Designing an antibody against a Tol-Pal-associated thioesterase

The target was the Tol-Pal system-associated acyl-CoA thioesterase from Zetaproteobacteria. The binding site was a mostly helical surface, with some loop and strand, where acidic and basic side chains mixed with a few aromatic ones.

Target sequence: MTGFIHTLDIRIYYEDTDHGGVVYYANYLKFMERARTELLRTGGFEQDRIEDEYDIMFAVTEAHLRYLKPARFNDLIRIETRIAKVRGARILFHQQALHLPDERLLVDAQIHVASITRAGKVRRLPEELRAFFQKHADISKEAT

Starting antibody Fv: VH: QVQLQESGPGLVKPSETLSLTCTVSGYSIKRGGIWNWIRQPFGKGLEWMGYIFGADETIFNPSLKNRVTISRDTSKNQFSLKLSSVTAADTAVYYCARVGDRGGIAYWGQGTTVTVSS VL: DIQMTQSPSSLSASVGDRVTITCRASQDIDDELNWYQQKPGKAPKLLIYYADELQSGVPSRFSGSGSGTDYTFTISSLQPEDIATYFCQQSEDLPYTFGGGTKLEIK

Folding the sequences together gives this model.
């Protein structure tokens, strides 16, 4: 059921936790980056090929996270990724971390991403990639 | 070098399904691209019907989404339109088209006229 | 849907004149605005994409400008072969939508 919400399941290991036994808050950004990379892959967009073919890469420009409940060693969490908006060179992702199997919400995030050149200049999304993001954003709108 | 050519019946009876094929030359649709169907009633404006791209991803105009299907056959280098339950309001010139890599609908077929009449 | 309001609907001008056609979007379209020329019985031809980028093979007398909701298409010196209907089209959001067209004629 690709096309509504992308999911990536992640097992929490000790390396992901801090001294207090919970996932260190910054590691959710790593989990969310993996999820965005896998979302692109579902559309046939290998990120290294995108960089070579179009001379673009993605940079996070803003990340707004709310940490609602902790995750601990050996928890299974699900990263849900939705595309909220696509405009020019910018994509807004809505990403959430859920505990499995009960699906309680752990982290809620809005992640702002820009398409940039290797030289660091903002560049408009290539048309095929823009079409992919628009489709996923439109599907999310229709599902609400 | 990219060339598109529409083909299909020019007359379709009401309530039946309009079926058109676009044959692409000078570019392999397997390589990529955004492949569109656009129509124009005589003397009127253009209406985007939908497109197909990527791994057979499709998006349709919401005004038509329950009646439109777009598919492709990469072995024949073709993509196709089906419009179900046609009425006289579906009488138009139908264009297949490709979005240019940098933007805009850069490549158009010559158009095929479809009349819906009994 | 983003509505595109194009004006004027028809225009009559002399060879050599400067011609200006405008297009207004119902919301900000972030320069995702294209211009097409359509001659009678022919398919549209892309002239300008992304508000001001000239398509390959298009004469330099054609240009585009604008931002936000308001966009302008200009022919700097009208030629006889420029008789056509001109359309704007936005590609910011789906469905793609077109302006109503401007029929350009020679006096």
């Amino acid at each position: 059921m690709t096309g509504f919400i992308h999911t990536l399941d992640i097992r929490i290991y000790y390396e992901d936790t801090d001294h207090g036994g919970v996932v260190y808050y910054a590691n959710y950004l790593k989990f969310m980056e993996r999820a965005r990379t896998e979302l692109l892959r579902t559309g046939g967009f290998e990120q290294d090929r995108i960089e070579d073919e179009y001379d673009i890469m993605f940079a996070v420009t803003e990340a707004h996270l709310r940490y609602l409940k902790p995750a601990r060693f050996n928890d299974l969490i699900r990263i849900e990724t939705r595309i909220a908006k696509v405009r020019g060179a910018r994509i807004l992702f809505h990403q959430q971390a859920l505990h499995l199997p009960d699906e309680r919400l752990l982290v809620d995030a809005q992640i702002h991403v820009a398409s940039i050149t290797r030289a660091g200049k903002v560049r408009r999304l290539p048309e095929e990639l823009r079409a992919f993001f628009q489709k996923h954003a439109d599907i999310s709108k229709e599902a609400t | 070098q990219v060339q598109l050519q529409e083909s299909g019946p020019g007359l379709v009876k009401p309530s039946e399904t309009l079926s058109l094929t676009c044959t692409v030359s000078g570019y392999s649709i397997k390589r990529g691209g955004i492949w569109n169907w656009i129509r124009q009633p005589f003397g009127k404006g253009l209406e985007w019907m939908g497109y197909i791209f990527g791994a057979d991803e499709t998006i349709f105009n919401p005004s038509l989404k329950n009646r439109v299907t777009i598919s492709r056959d990469t072995s024949k280098n073709q993509f196709s339109l089906k419009l179900s339950s046609v009425t006289a309001a579906d009488t138009a010139v139908y264009y297949c088209a490709r979005v240019g890599d940098r933007g805009g609908i850069a490549y158009w077929g010559q158009g095929t006229t479809v009349t819906v009449s009994s | 849907d983003i509505q595109m309001t194009q004006s004027p609907s028809s225009l009559s001008a002399s060879v050599g004149d400067r011609v200006t056609i405008t297009c207004r979007a119902s919301q900000d379209i972030d320069d995702e605005l294209n211009w097409y020329q359509q001659k009678p019985g022919k398919a549209p031809k892309l002239l300008i994409y992304y508000a001001d980028e000239l398509q390959s093979g298009v004469p330099s007398r054609f240009s585009g400008s604008g931002s936000g909701t308001d966009y302008t298409f200009t022919i700097s010196s009208l030629q006889p072969e420029d008789i056509a209907t001109y359309f704007c089209q936005q590609s910011e959001d789906l469905p793609y939508t077109f302006g109503g067209g401007t029929k350009l004629e020679i006096k």

All the structures were predicted, and every effect on binding was computed from them rather than measured. Binder residues carry H: for the heavy chain or L: for the light chain, and residues without a prefix belong to the target. Numbering runs sequentially along each chain and follows no antibody scheme. Each trial was made on the current lead, the best design up to that point.

Trial 1 tested L:D30E, and in this variant predicted recognition of the target was intact. L:Asp30, in CDR-L1, lay against Arg87 and formed a salt bridge with it, and glutamate did the same. The pairing apparently had room for an extra methylene but gained nothing from it. The starting design remained the current lead.

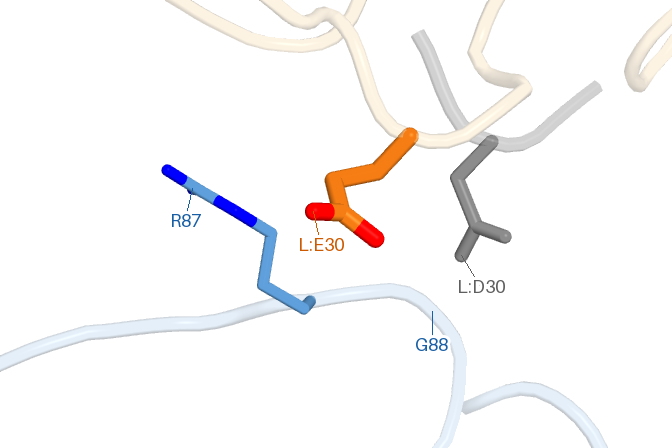
L:D30E beside Arg87 and Gly88, with the old side chain in gray, the new one in orange and target residues in blue. The close-ups each come from a single predicted structure, whose polar contacts are dashed; only those that persist from model to model count as bonds in the text.

The L:Y50S variant of trial 2, modelled in complex with the target, was seemingly a weaker binder. L:Tyr50 in CDR-L2 had rested against Arg124, and the variant could not be placed reliably on the target. An aromatic ring offers arginine a broad surface that serine lacks, which may explain the loss. The tyrosine stayed.

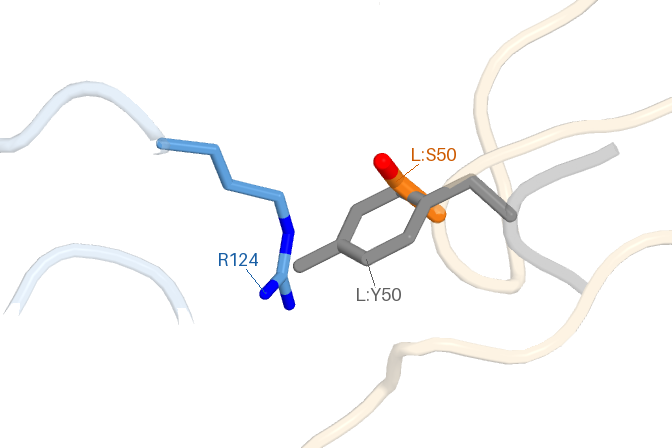
L:Y50S beside Arg124 of the target.

With H:G32N and L:L94I installed in trial 3, the binder was expected to prove about equivalent. H:Gly32 in CDR-H1 had only grazed Glu128, whereas asparagine leaned on it and hydrogen-bonded to Glu53 and Tyr54. In CDR-L3, the isoleucine gave up the leucine's faint contact with Gln134, and elsewhere H:Tyr51 met Ala131. The added contacts brought no clear predicted benefit, and neither replacement was kept.

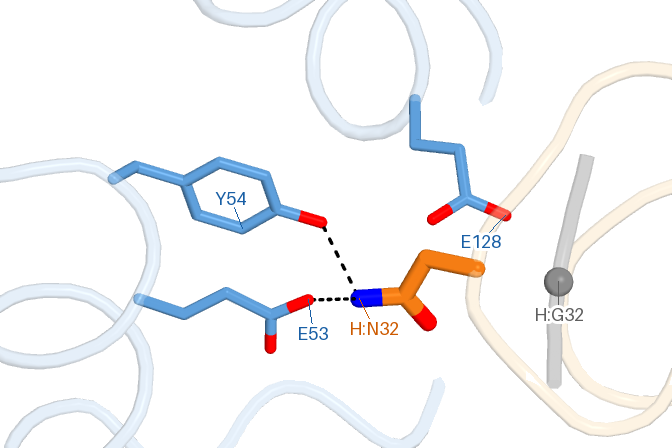
H:G32N with target residues Glu53, Tyr54 and Glu128.

For H:G32R with H:G33K, in trial 4, the predicted outcome was a loss of affinity. Both glycines had sat by Glu128, with the backbone of H:Gly33 hydrogen-bonded to it. Positive charges might seem a natural match for that acid, but the variant gave no dependable complex. Long side chains may have crowded or reshaped the loop, although neither replacement could be blamed individually. Both were dropped.

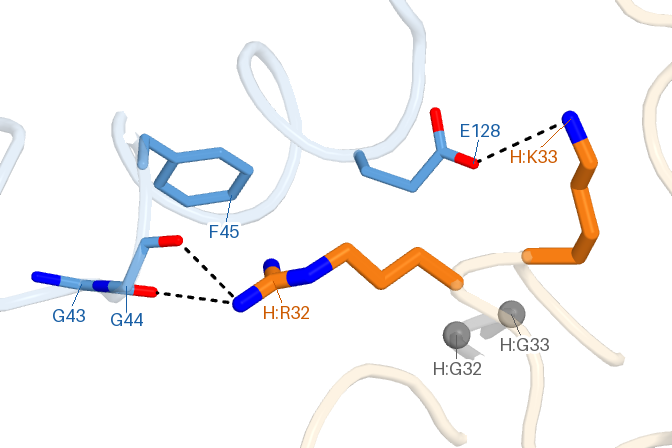
H:G32R and H:G33K with target residues Gly43, Gly44, Phe45 and Glu128.

Trial 5 put H:V99F on the binder, and computed affinity roughly matched that of the current lead. Valine and phenylalanine at this CDR-H3 position both pressed against Glu127. In the light chain, L:Tyr96 and the backbone of L:Ser91 gained hydrogen bonds to Gln134, while L:Glu92 lost its backbone bond to Arg130. These shifts may have offset each other, and the valine stayed.

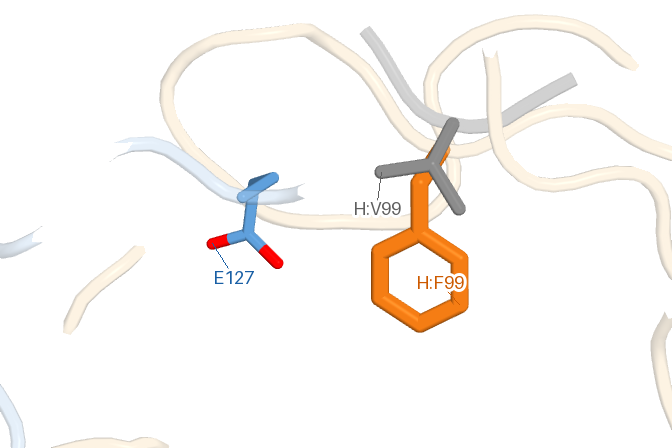
H:V99F beside Glu127 of the target.

In the variant carrying H:I34H and L:E32N, trial 6, predicted recognition of the target was poorer. H:Ile34 in CDR-H1 had nestled against Glu127, Glu128 and Ala131. L:Glu32 in CDR-L1 had formed salt bridges with Arg124 and Arg130, though it also sat near the negative charge of Glu127. The variant's placement was too uncertain to read new contacts. Polar histidine may have suited the isoleucine's niche badly, but the trial could not separate the replacements, and both were discarded.

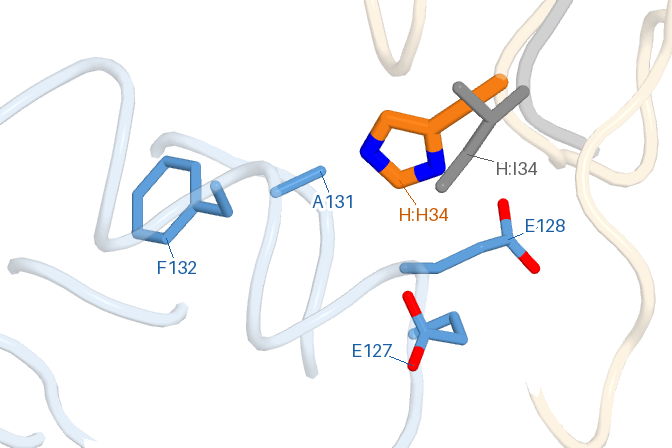
H:I34H with Glu127, Glu128, Ala131 and Phe132, the variant overlaid on the earlier design's pose.

Modelled with the target, the L:D30Q variant of trial 7 seemed no different as a binder. Glutamine still lay against Arg87 but, being neutral, formed no salt bridge. This suggested that the exposed charge pair contributed little. The current lead was unchanged.

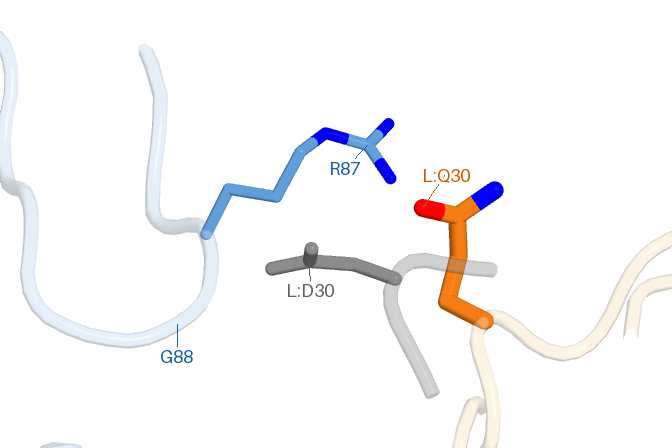
L:D30Q beside Arg87 and Gly88 of the target.

With H:D101N installed in trial 8, the design was expected to prove a superior binder. H:Asp101 in CDR-H3 had scarcely reached Glu127, whereas asparagine formed a backbone-to-backbone hydrogen bond with it and settled against Tyr54. Removing a negative charge probably eased the approach to this acidic region.

Elsewhere, new hydrogen bonds joined H:Tyr27 to Glu53, the H:Gly54 backbone to Glu128, and the backbones of H:Ala55 and Gly43. H:Ile34 lost touch with Ala131, and L:Asp28 lost its salt bridge to Arg87. The variant became the current lead.

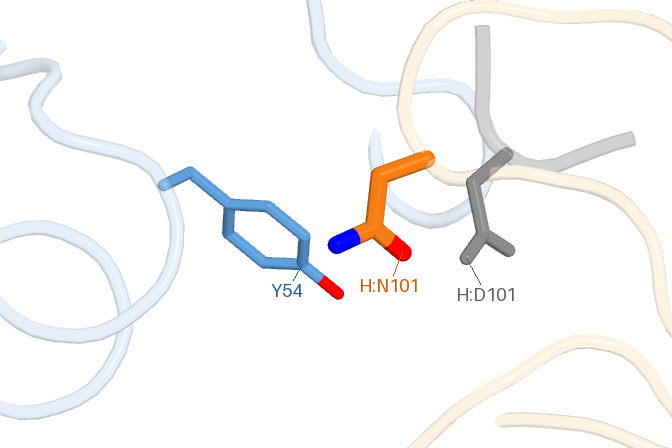
H:D101N beside Tyr54 of the target.

For H:G32D, in trial 9, the predicted outcome was a large loss of affinity. Glycine had made only glancing contact with Glu128, and with aspartate no trustworthy complex emerged. The similarly sized asparagine had been tolerated in an earlier design, so repulsion from Glu128 and perhaps Glu53 was a plausible cause. The glycine stayed.

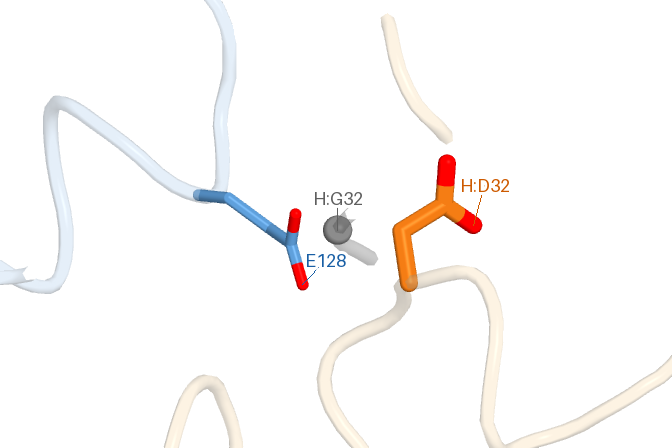
H:G32D beside Glu128 of the target.

Trial 10 put L:D30N and L:E32N on the binder, and computed affinity increased relative to the current lead. The salt bridges from these positions to Arg87, Arg124 and Arg130 disappeared, leaving L:Asn30 without a stable contact and L:Asn32 just brushing Arg124. However, the unfavorable charge beside Glu127 went too.

The heavy chain adjusted as well. H:Arg98 formed a salt bridge with Glu53, H:Tyr27 leaned on that residue, and the H:Thr58 backbone bonded to Lys135, while H:Gly54, H:Asn101 and H:Arg102 lost backbone hydrogen bonds. Relieved repulsion and a closer fit at Glu53 may have outweighed the losses. Both replacements were carried forward, with the credit undivided. L:E32N had also appeared in trial 6, so its company or its background evidently mattered.

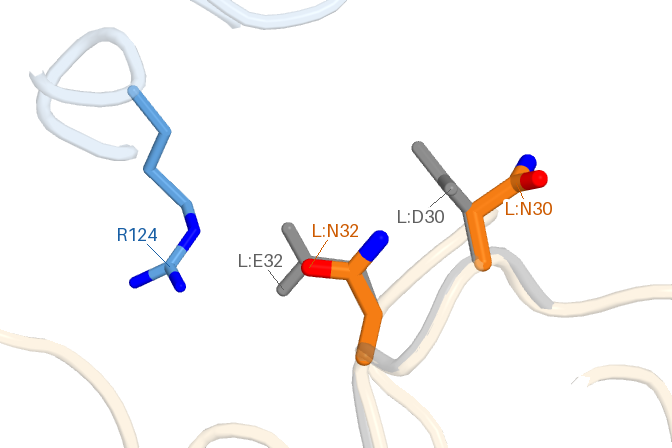
L:E32N and L:D30N with Arg124, the old binder overlaid on the new pose.

In the variant with L:D31N and L:E92D, trial 11, predicted recognition of the target was better. Neither residue at L:31 in CDR-L1 made a lasting contact. At L:92 in CDR-L3, the backbone hydrogen bond moved from Arg130 to Gln134. H:Asn101 and H:Arg102 recovered their backbone bonds to Glu127 and Arg124, and H:Arg102 met Arg123. In exchange, H:Tyr27 eased off Glu53, H:Phe53 left Phe45, and H:Thr58 lost its bond to Lys135. The benefit may have come from a resettling of the interface and could not be assigned to either replacement. Both entered the current lead.

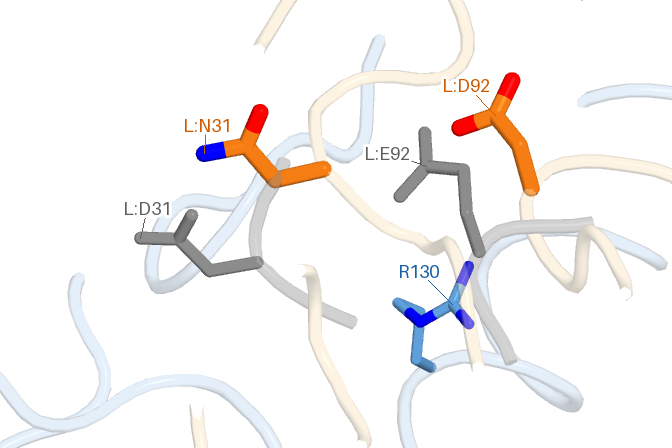
L:E92D and L:D31N with Arg130 of the target.

The variant combining H:I59L and H:R102M in trial 12 was, as modelled, seemingly no different as a binder. In CDR-H2, leucine only skimmed Lys135, where isoleucine had fitted closely. In CDR-H3, methionine kept the backbone hydrogen bond to Arg124 and lay against Arg124 and Pro126. It removed the like-charge contact with Arg123 but also lost the arginine's bond to the Arg124 backbone. Gains and losses plausibly cancelled, and neither replacement was kept.

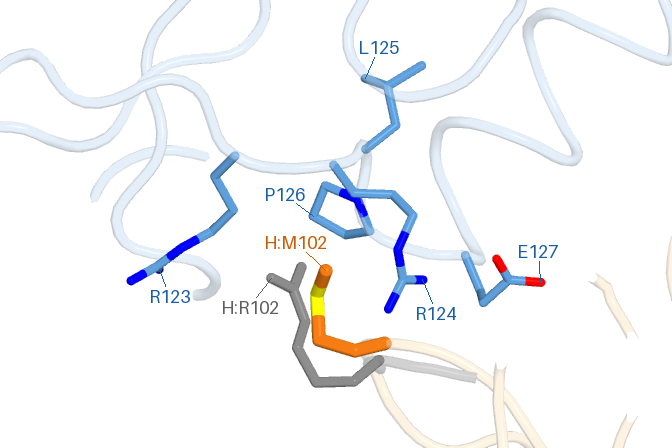
H:R102M beside the target stretch from Arg123 to Glu127.

With H:E57N installed in trial 13, the design was expected to prove an inferior binder. H:Glu57 in CDR-H2 had formed a salt bridge with Lys135 and a hydrogen bond with His136. Asparagine touched and hydrogen-bonded to Lys135 but preserved neither original interaction, and H:Arg102 slipped off Arg123. Here the negative charge appeared useful, and the glutamate stayed.

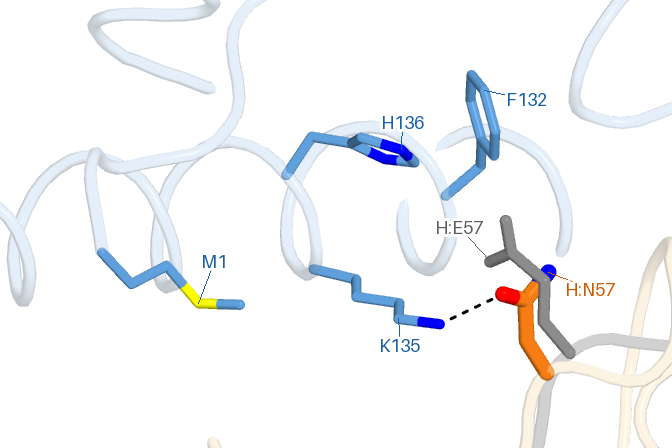
H:E57N with target residues Met1, Phe132, Lys135 and His136.

For H:F53L with L:D92E, in trial 14, the predicted outcome was a loss of affinity. H:Phe53 in CDR-H2 had covered Glu128, Ala131 and Phe132, while leucine hardly reached Ala131. Restoring glutamate at L:92 traded the backbone bond to Gln134 for marginal contact with Arg130 and Gln134, and H:Ala55 lost its backbone bond to Gly43. Reduced aromatic packing was a reasonable explanation, but either replacement could have contributed. Both were dropped.

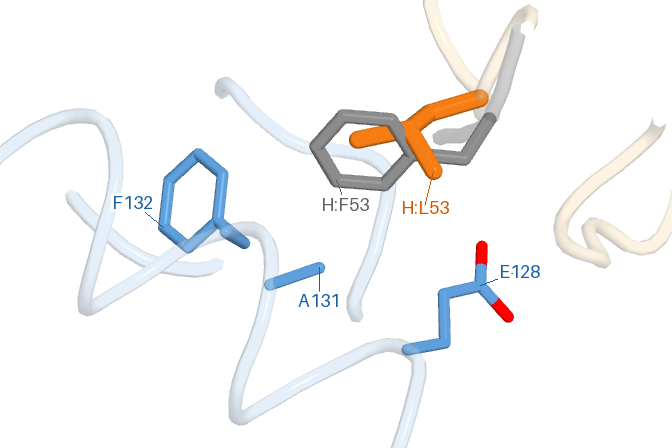
H:F53L with target residues Glu128, Ala131 and Phe132.

Trial 15 put L:P95S on the binder, and computed affinity rose above that of the current lead. Neither proline nor serine at this CDR-L3 position engaged the target consistently. Elsewhere, the variant gained packing of H:Tyr27 against Glu53 and H:Glu57 against His136, along with the salt bridge from H:Arg98 to Glu53. H:Asn101 lost its backbone bond to Glu127, and H:Arg102 no longer leaned on Arg123. Removing proline may have relaxed the loop, but local contacts did not explain the result. The replacement was kept.

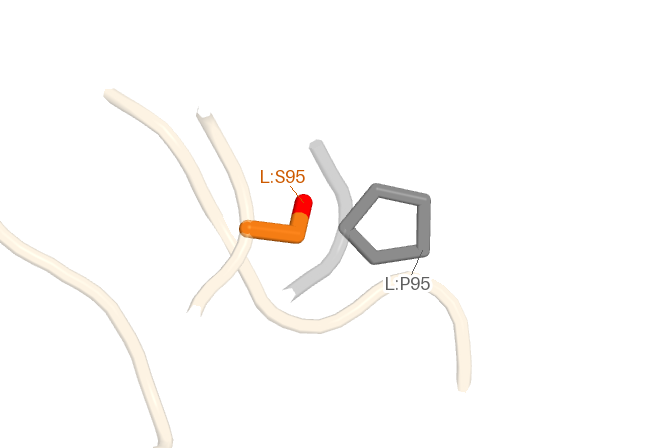
L:P95S, with no target residue near enough to be drawn.

That variant was the best design overall, carrying H:D101N, L:D30N, L:D31N, L:E32N, L:E92D and L:P95S. It was predicted to bind far better than the starting design, and its interface was modelled with confidence.

Final sequence: VH: QVQLQESGPGLVKPSETLSLTCTVSGYSIKRGGIWNWIRQPFGKGLEWMGYIFGADETIFNPSLKNRVTISRDTSKNQFSLKLSSVTAADTAVYYCARVGNRGGIAYWGQGTTVTVSS VL: DIQMTQSPSSLSASVGDRVTITCRASQDINNNLNWYQQKPGKAPKLLIYYADELQSGVPSRFSGSGSGTDYTFTISSLQPEDIATYFCQQSDDLSYTFGGGTKLEIK

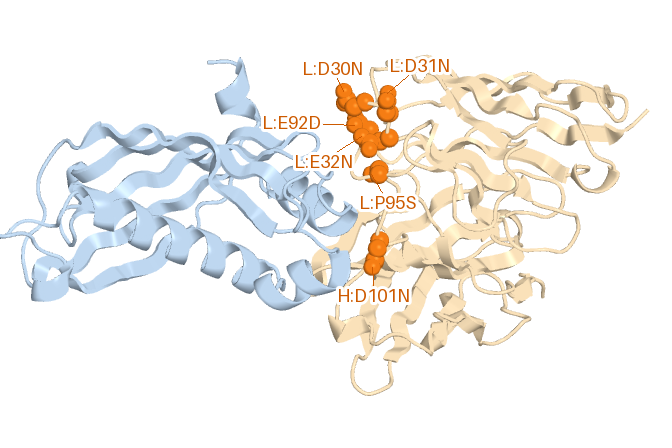
The final complex, with the target in pale blue, the binder in pale orange and side chains that differ from the start as orange spheres.

Against this target, the predictions favored nonpolar side chains along the helix from Glu127 to His136: H:Ile34 and H:Val99 at its acidic end, aromatic H:Phe53 over Ala131 and Phe132, and H:Ile59 and L:Leu94 by Lys135. Backbone hydrogen bonds from H:Gly33, L:Ser91 and L:Asp92 held the same helix. Around Asp52, Glu53 and Tyr54, the favored partners were neutral or positive, namely H:Tyr27, H:Arg31, H:Arg98 and H:Asn101. Acids suited particular spots, H:Glu57 at Lys135 and L:Glu53 at Arg124, where the ring of L:Tyr50 was also preferred.

The predictions argued against acids at H:32 and H:101, long basic residues on both of the CDR-H1 glycines at H:32 and H:33, and designs that shrank the contacting aromatics or neutralized H:Glu57. Across L:30 to L:32, they favored designs with neutral asparagines, even at the cost of salt bridges.